User: The target is a rubrerythrin diiron-binding domain-containing protein from Eubacteriales.

Target sequence: MPKLTQKDILNNILKRAFDQEVQQKAKYAFLAGTVKDKRLIKIFKVFEHTAQSHIAELQQEMYNLDIK

Starting antibody Fv: VH: QVQLVESGGGVVRPGRSLRLSCAASGFTVSSYDMNWVRQAPGKGLEWVAYISSYGGLKYYRDSVKGRFTISRDDSKNTLYLQMNSLRTEDTAVYYCARLFKSKIGGRNVIGGLGVWGLGTTVTVSS VL: DIVMTQSPLSLSVTPGEPASISCRSSQSVQLSSGLNYLDWYLQKPGHSPQLLIYLASNRLSGVPDRFSGSGSGTEYTLKISRVEAEDVGVYYCMQSRYFPRTFGQGTKLEIK

Predicted complex (target, then binder):
């Protein structure tokens, strides 16, 4: 069984986290466009922007660690 | 030498389409986050669209969502902006721009828009 | 959307004198890592924009050392220690922390 390096582990973890945040952003954008309750629309837009913020943080860290 | 050259601008009537191209040389376009930025006559700069290097993640300004599509073709080393349902307010010079990559304190960072093309002019008028 | 507010919008400077341009964001553009996702651009008359300062304070290679950037969070400043004729143009700040990426309104710098 091949050994995983620390860099290999971080690569997999960060890519998975990035992909999950992209999915979450898309989910909340969809929910915000679907519900009719104005309060829920605002909440889901906040969640979308939070996921977008996480994507930016992950992109910087993936770049910092030379993840490709 | 790193270079970006836009083409595909022109004069069109509202409701029509144009495809802008941005030919890259000196680097691989898929290795960098890429952007489109526009500037209406006599106005300031306005970000339009983005595509990430990893995952091909795309973002657009709200006023162009559903009408514009950013894409790239790795075999031609070219970035595109497909602009459908054009409006008079889309009239601008369109620039493509490449993300700047650098190191700060031994740490890789992504900075601002370090490489810009010369721009291509899009005029949407009746 | 993050609103970027530049001040002043127009600046007339005697050659050899300092200039200062501020940029305020409606929300912090600083990452948890401490990096400030604020950049400064100069657009000279008839030209494409060019990057001057990235990540608030880092001068791009080839940019004269009379240009300096500072700030964090929501407030950022571009300083030119001694303005020269070649510095004429419109200066923009841009944040890249959030999408949509947003520019300030621009500051037109002229020589008196």
């Amino acid at each position: 069984m091949p050994k995983l390096t620390q860099k290999d582990i971080l690569n997999n973890i960060l890519k998975r986290a990035f992909d999950q945040e992209v999915q979450q952003k898309a989910k909340y954008a969809f929910l915000a466009g679907t519900v009719k309750d104005k309060r829920l629309i605002k909440i889901f837009k906040v969640f979308e922007h939070t996921a977008q913020s996480h994507i930016a943080e992950l992109q910087q860290e993936m770049y910092n660690l030379d993840i490709k | 030498q790193v270079q970006l050259v836009e083409s595909g601008g022109g004069v069109v009537r509202p409701g029509r389409s144009l495809r802008l191209s941005c030919a890259a040389s000196g680097f691989t376009v898929s290795s960098y986050d890429m952007n489109w930025v526009r500037q209406a006559p006599g106005k300031g700069l306005e970000w339009v669209a983005y595509i990430s290097s990893y995952g091909g993640l795309k973002y657009y300004r709200d006023s162009v969502k559903g009408r514009f599509t950013i894409s790239r073709d790795d075999s031609k080393n070219t970035l595109y902006l497909q602009m459908n349902s054009l409006r008079t307010e889309d009239t601008a010079v369109y620039y493509c721009a490449r993300l700047f990559k650098s190191k700060i304190g031994g740490r890789n960072v992504i900075g601002g828009l370090g490489v810009w093309g010369l721009g291509t002019t899009v005029t949407v008028s009746s | 959307d993050i609103v970027m507010t530049q001040s002043p919008l127009s600046l007339s400077v005697t050659p050899g004198e300092p200039a200062s341009i501020s940029c305020r964001s409606s929300q912090s553009v600083q990452l948890s890592s401490g990096l400030n996702y604020l950049d400064w651009y100069l657009q000279k008359p008839g030209h494409s924009p060019q990057l001057l300062i990235y990540l608030a304070s880092n001068r791009l290679s080839g940019v004269p050392d009379r240009f300096s950037g500072s700030g964090s969070g929501t407030e950022y400043t571009l300083k030119i220690s001694r303005v020269e004729a070649e510095d004429v143009g419109v200066y923009y700040c841009m944040q890249s922390r959030y999408f949509p990426r947003t520019f300030g309104q621009g500051t037109k710098l002229e020589i008196k």

Advisor: Every structure here is predicted, and every outcome comes from comparing computed interface scores rather than from measurement.

User: Numbering sequentially along the heavy (H:) and light (L:) chains, with target residues unprefixed, what does N to D at position H:108 do?

Advisor: The starting design has no reliable pose, so this CDR-H3 asparagine has no assignable contacts. The substitution is predicted to be tolerated, but the pose stays uncertain and the parent is kept.

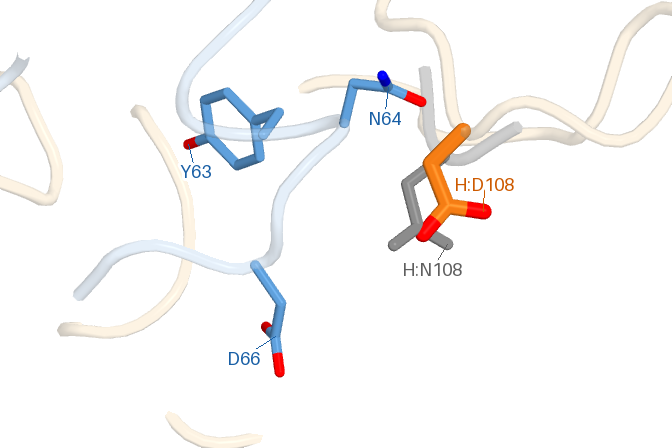
N to D at H:108 (old side chain gray, new orange), with target Y63, N64 and D66 in blue. Throughout, dashed lines are the polar contacts of just the one model drawn; the text goes by what most predictions agree on, which may be fewer bonds.

User: And S to D at position L:32?

Advisor: This CDR-L1 serine's partners are equally uncertain. The score is about level and no clear pose emerges, so the parent stays.

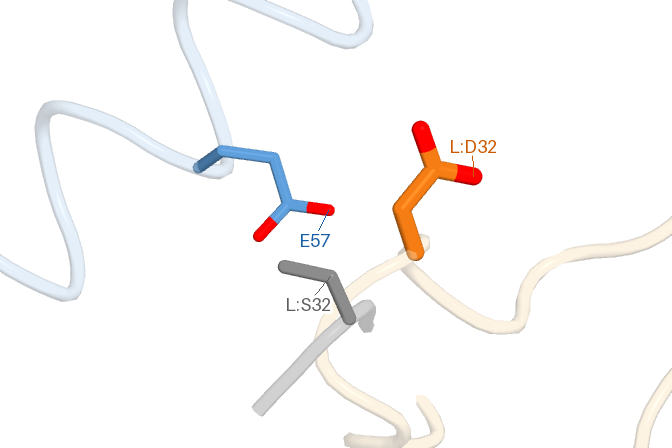
S to D at L:32, with target E57.

User: What about L to I at position L:35?

Advisor: This CDR-L1 leucine cannot be placed against the target either. Its isomer is predicted to be tolerated, leaves the docking unresolved and is not adopted.

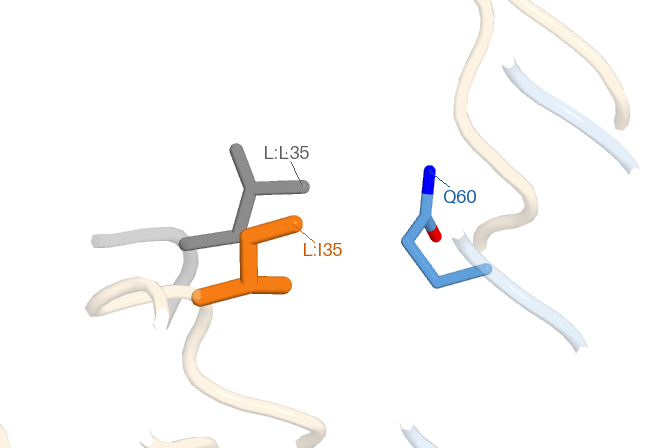
L to I at L:35, with target Q60.

User: What does I to K at position H:110 do?

Advisor: The CDR-H3 isoleucine has no dependable contacts. The modelled interaction gets much stronger, and this mutant becomes the parent. A defined pose appears, with H:K110 making a backbone hydrogen bond to Q60 and lying against Y63. Lysine's long, unbranched chain may suit that ring, and its charge may suit this acidic stretch of the target, though no salt bridge appears.

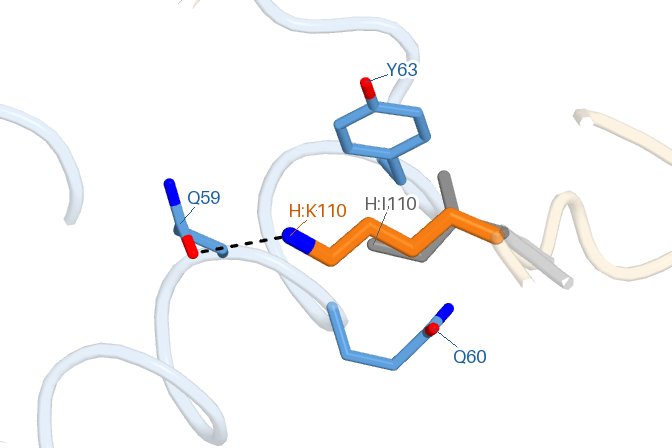
I to K at H:110, with target Q59, Q60 and Y63.

User: How about N to R at position H:108?

Advisor: H:N108 now has a backbone hydrogen bond to Q60, bonds to the backbone of Y63 and rests on N64. The substitution is predicted to be severely damaging and is dropped. The pose becomes unreliable, perhaps because the loop in this parent cannot accommodate arginine.

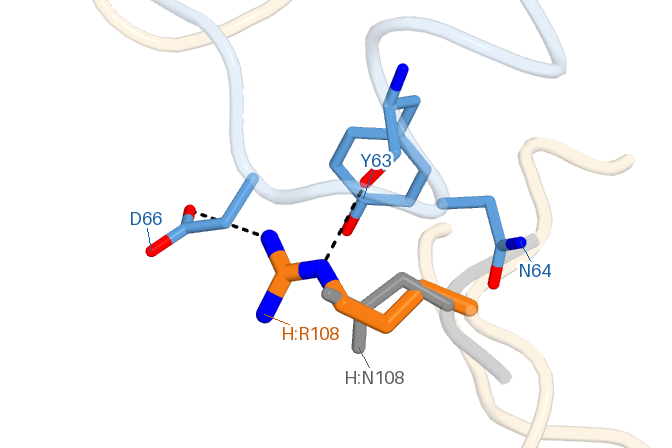
N to R at H:108, with target Y63, N64 and D66.

User: And Y to F at position H:54?

Advisor: This CDR-H2 tyrosine lies against K15, F18, D19 and M62 and hydrogen-bonds to D19. The mutant is predicted to bind more weakly, so tyrosine stays. Phenylalanine touches K15, F18, M62 and K68 but loses D19, suggesting that the hydroxyl matters in this parent.

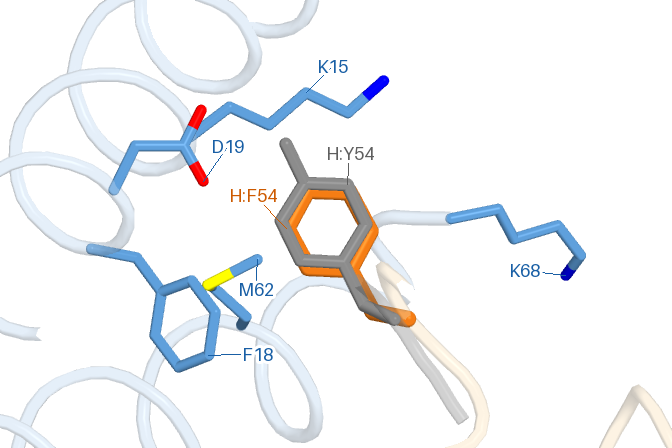
Y to F at H:54, with target K15, F18, D19, M62 and K68.

User: What happens with S to D at position L:33?

Advisor: This CDR-L1 serine only grazes E57. The modelled interaction gets much weaker, and the parent stands. No trustworthy pose remains. The site may need a small residue, and a carboxylate could also repel E57.

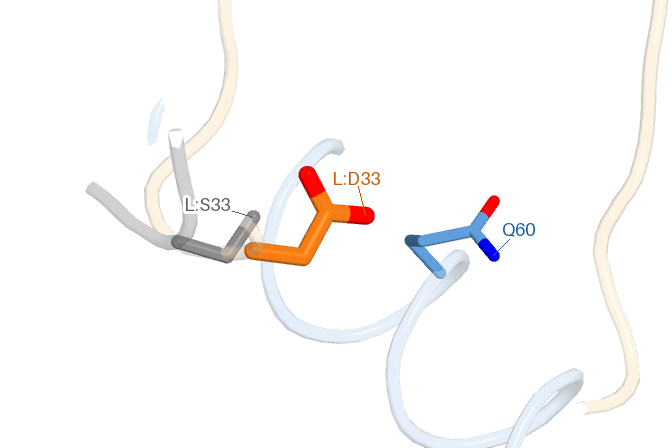
S to D at L:33, with target Q60.

User: What about G to R at position H:55?

Advisor: The CDR-H2 glycine makes no consistent target contact. Arginine is predicted to be advantageous and is carried forward. It forms a salt bridge with D19, the likely source of the gain, while neighbouring H:Y54 now touches K68.

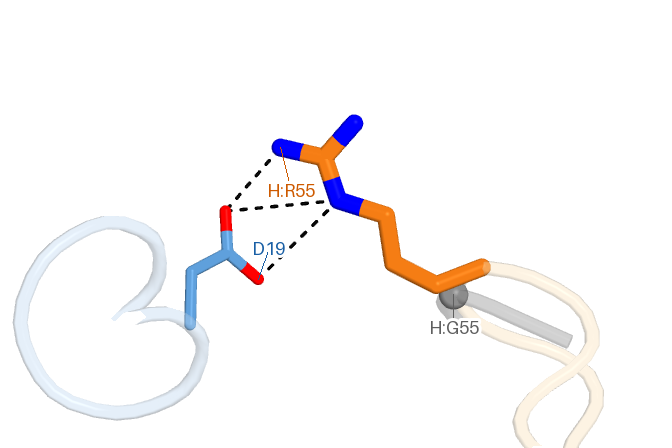
G to R at H:55, with target D19.

User: Suppose Y to F at position H:54 comes with R to F at L:97 and F to T at L:99?

Advisor: H:Y54 contacts K15, F18, M62 and K68. In CDR-L3, L:R97 hydrogen-bonds to S53 and L:F99 has a backbone hydrogen bond to Q52. The mutant is inferior by the score and is set aside.

H:F54 keeps the same partners, L:F97 rests on S53 and A56, and L:T99 hardly reaches Q52. Elsewhere, H:Y50 loses its bond to Q59, H:L57 leaves V22 and H:Y59 leaves K25. These losses plausibly explain the decline, but no single substitution can be blamed.

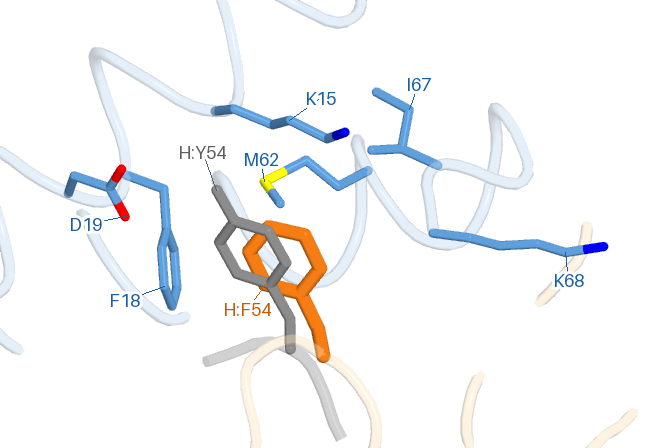
Y to F at H:54, with target K15, F18, D19, M62, I67 and K68.

User: What of D to M at position H:33, R to L at H:107 and L to G at L:31 together?

Advisor: H:D33 in CDR-H1 hydrogen-bonds to Y63, H:R107 touches N64, and L:L31 lies on E57 and Q60. This mutant is predicted to bind far more weakly and is discarded. It cannot be docked with confidence. Removing a hydrogen bond, charges and packing at once may be too much, though their shares are unknown.

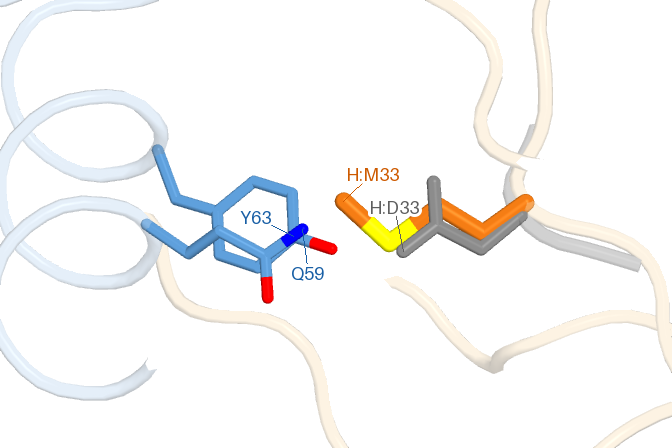
D to M at H:33, laid onto the parent's pose, with target Q59 and Y63.

User: And S to H at position L:33?

Advisor: The serine still just brushes E57. Histidine is predicted to be severely damaging, so serine stays. The pose is again undefined. Since aspartate and histidine both fail, size or loop shape is a likelier common cause than charge.

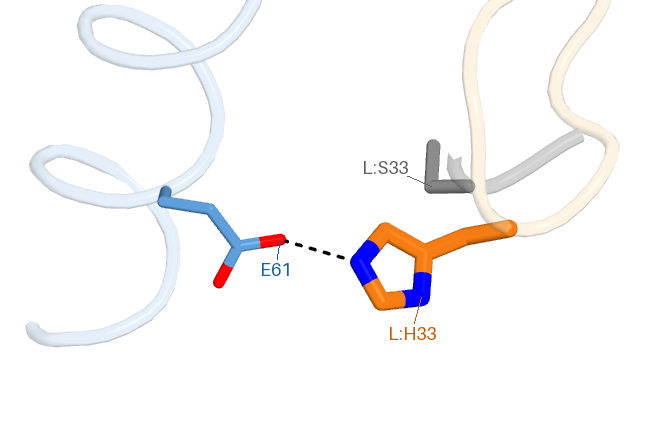
S to H at L:33, with target E61.

User: How do F to H at position H:100, K to R at H:101 and N to R at H:108 fare together?

Advisor: Neither H:F100 nor H:K101 steadily touches the target, while H:N108 engages Q60, Y63 and N64. The modelled interaction gets stronger, and all three substitutions enter the parent.

H:H100 still lacks a steady contact, but H:R101 lies against Y63. H:R108 forms a salt bridge with D66, packs along Y63, N64 and D66, and has backbone-mediated hydrogen bonds with Q60, Y63 and N64. H:R107 gains a salt bridge with E61, although H:D33 and H:L99 let go of Y63.

The new charge pairs probably help. Arginine at H:108 alone is very damaging in an earlier parent, so its value seems to depend on the surrounding sequence.

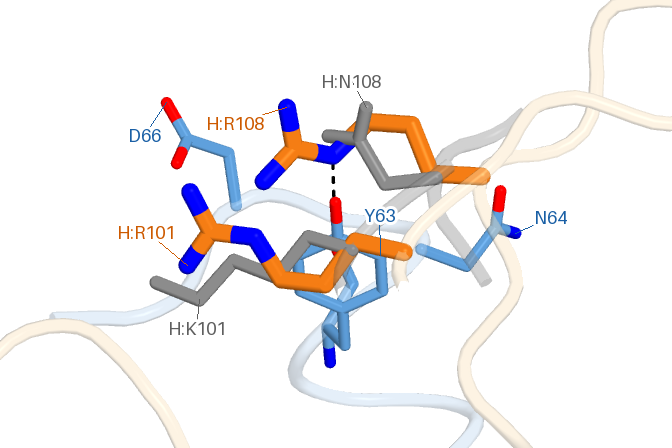
N to R at H:108 and K to R at H:101, with target Y63, N64 and D66.

User: What does Y to G at position L:98 do?

Advisor: This CDR-L3 tyrosine covers H49 and S53. The mutant is predicted to bind more weakly and is not kept. Glycine makes no lasting contact, and L:F99 loses its backbone bond to Q52. The ring probably supplies both packing and loop support, which a new bond from H:Y59 to Q52 does not replace.

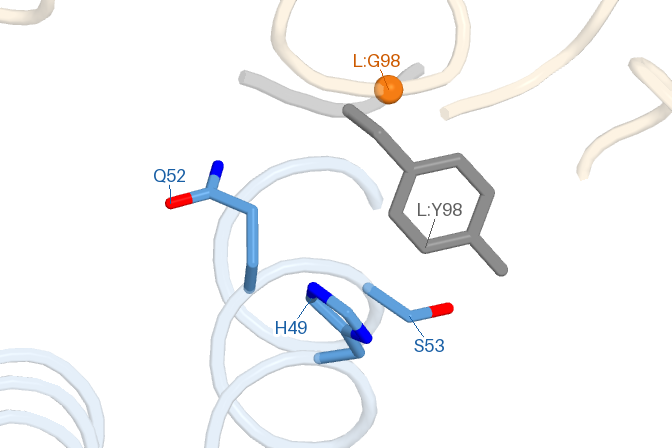
Y to G at L:98, with target H49, Q52 and S53.

User: And R to L at position L:97?

Advisor: The arginine hydrogen-bonds to S53. Leucine is superior by the score and joins the parent. It makes a backbone hydrogen bond to Q52, while L:L31 reaches S53 and L:S33 gains hydrogen bonds to E57, at the cost of some CDR-H3 contact with Q60 and N64. The benefit may be indirect, with a shorter side chain letting CDR-L1 settle against the helix.

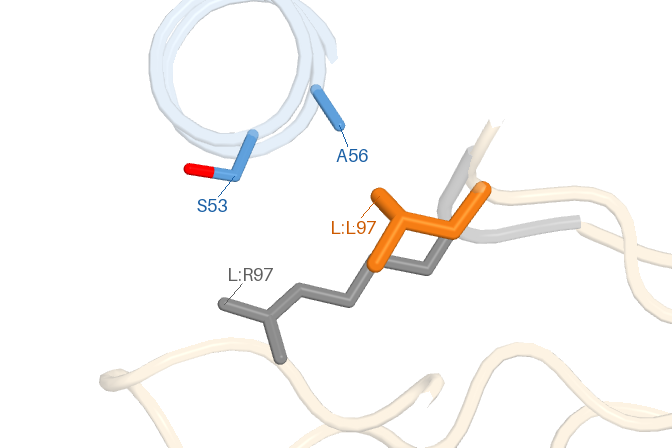
R to L at L:97, with target S53 and A56.

User: What about K to P at position H:110?

Advisor: The lysine lies along Q59 and Y63, with a backbone hydrogen bond to Q60. With proline the modelled interaction gets weaker, so lysine remains. Proline keeps that bond and touches Q60 and Y63, but not Q59. Other heavy-chain residues gain Y63 contacts, while L:S32 loses a backbone bond to E57. Like isoleucine, proline lacks lysine's reach and charge, which may be what counts.

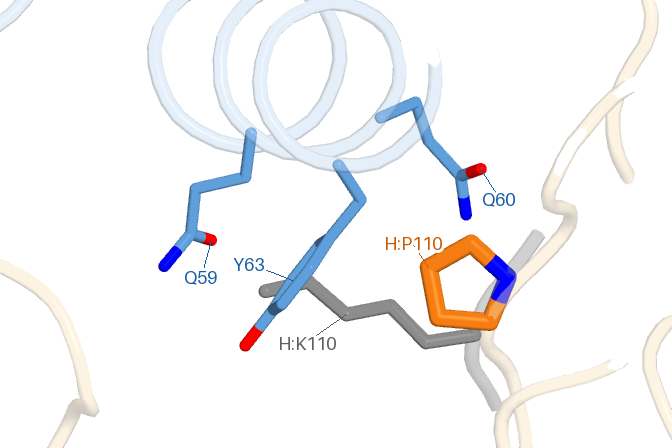
K to P at H:110, with target Q59, Q60 and Y63.

User: How does L to T at position L:35 fare?

Advisor: The leucine sits against Q60. Threonine is predicted to be tolerated, without displacing the parent. It only skims Q60, suggesting that this packing contributes little.

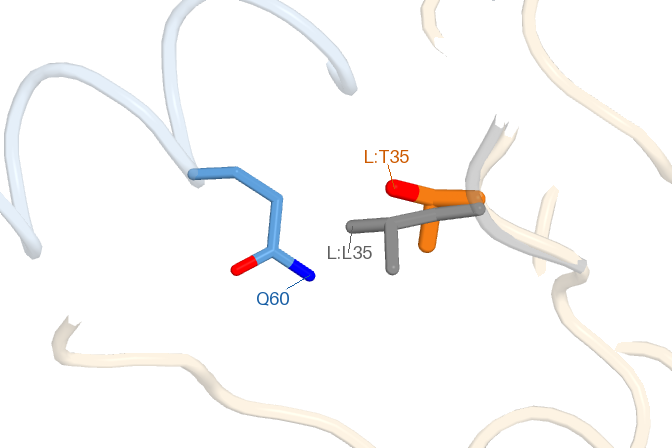
L to T at L:35, with target Q60.

User: What about combining R to K at position H:101, R to N at H:108 and L to H at L:97?

Advisor: H:R101 touches Y63, H:R108 engages Y63, N64 and D66, and L:L97 has its backbone bond to Q52. The combination is predicted to be damaging and is dropped.

H:K101 still touches Y63, as does H:N108, which has backbone bonds to Q60 and N64 but no salt bridge to D66. L:H97 bonds to S53, and L:L31 leaves S53 and A56. Either the missing charge pair or the shifted light-chain contacts could be responsible.

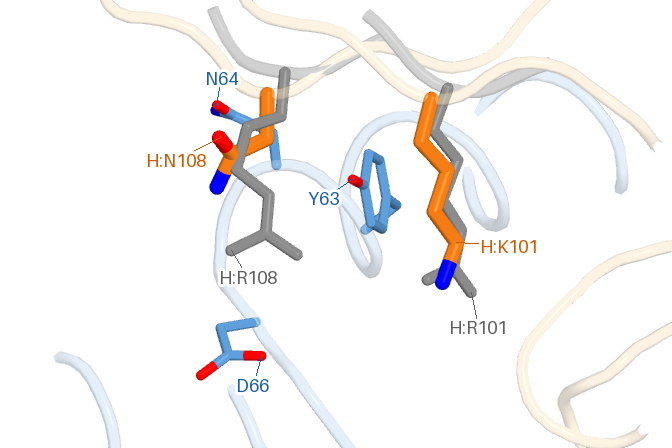
R to N at H:108 and R to K at H:101, with target Y63, N64 and D66.

User: And Y to K at position H:59?

Advisor: This CDR-H2 tyrosine rests against K25. By the score the mutant is inferior, so tyrosine stays. Lysine puts a positive charge beside K25, and repulsion is the likely cost. H:R55 also loses F18, and H:L57 loses V22.

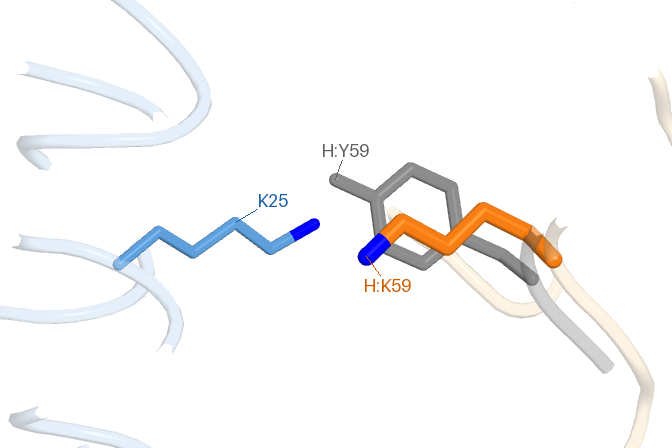
Y to K at H:59, with target K25.

User: Which design is best overall, and what does this target want?

Advisor: The best carries H:R55, H:H100, H:R101, H:R108, H:K110 and L:L97. It has a confidently modelled interface and is predicted to bind far more tightly than the start.

Final sequence: VH: QVQLVESGGGVVRPGRSLRLSCAASGFTVSSYDMNWVRQAPGKGLEWVAYISSYRGLKYYRDSVKGRFTISRDDSKNTLYLQMNSLRTEDTAVYYCARLHRSKIGGRRVKGGLGVWGLGTTVTVSS VL: DIVMTQSPLSLSVTPGEPASISCRSSQSVQLSSGLNYLDWYLQKPGHSPQLLIYLASNRLSGVPDRFSGSGSGTEYTLKISRVEAEDVGVYYCMQSLYFPRTFGQGTKLEIK

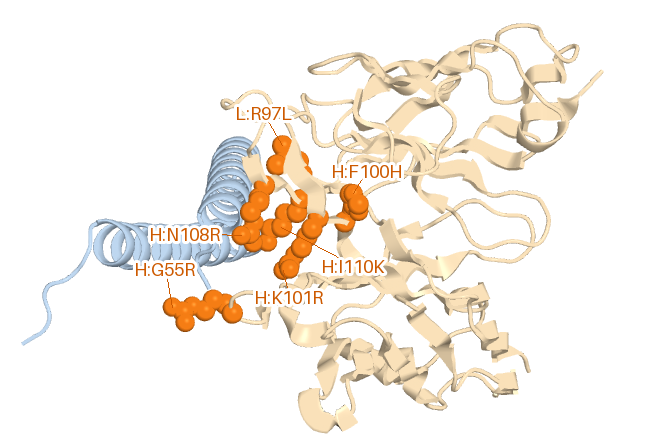
The final complex, with the target pale blue, the binder pale orange and side chains that differ from the start as orange spheres.

The predictions favor long, basic side chains in CDR-H3, facing the target from Q59 to D66. Lysine at H:110 gives the largest gain. Arginines at H:107 and H:108 pair with E61 and D66, though H:R108 is favored only alongside H:H100 and H:R101.

In CDR-H2, they favor arginine at H:55 opposite D19, tyrosine at H:54 against K15, F18 and M62, and tyrosine at H:59 against K25. Along the helix from H49 to E57, they favor a small serine at L:33, leucine at L:97 and the tyrosine ring at L:98, while L:35 is more forgiving.

They disfavor aspartate or histidine at L:33, a positive charge beside K25, glycine at L:98, phenylalanine at H:54, and isoleucine or proline at H:110.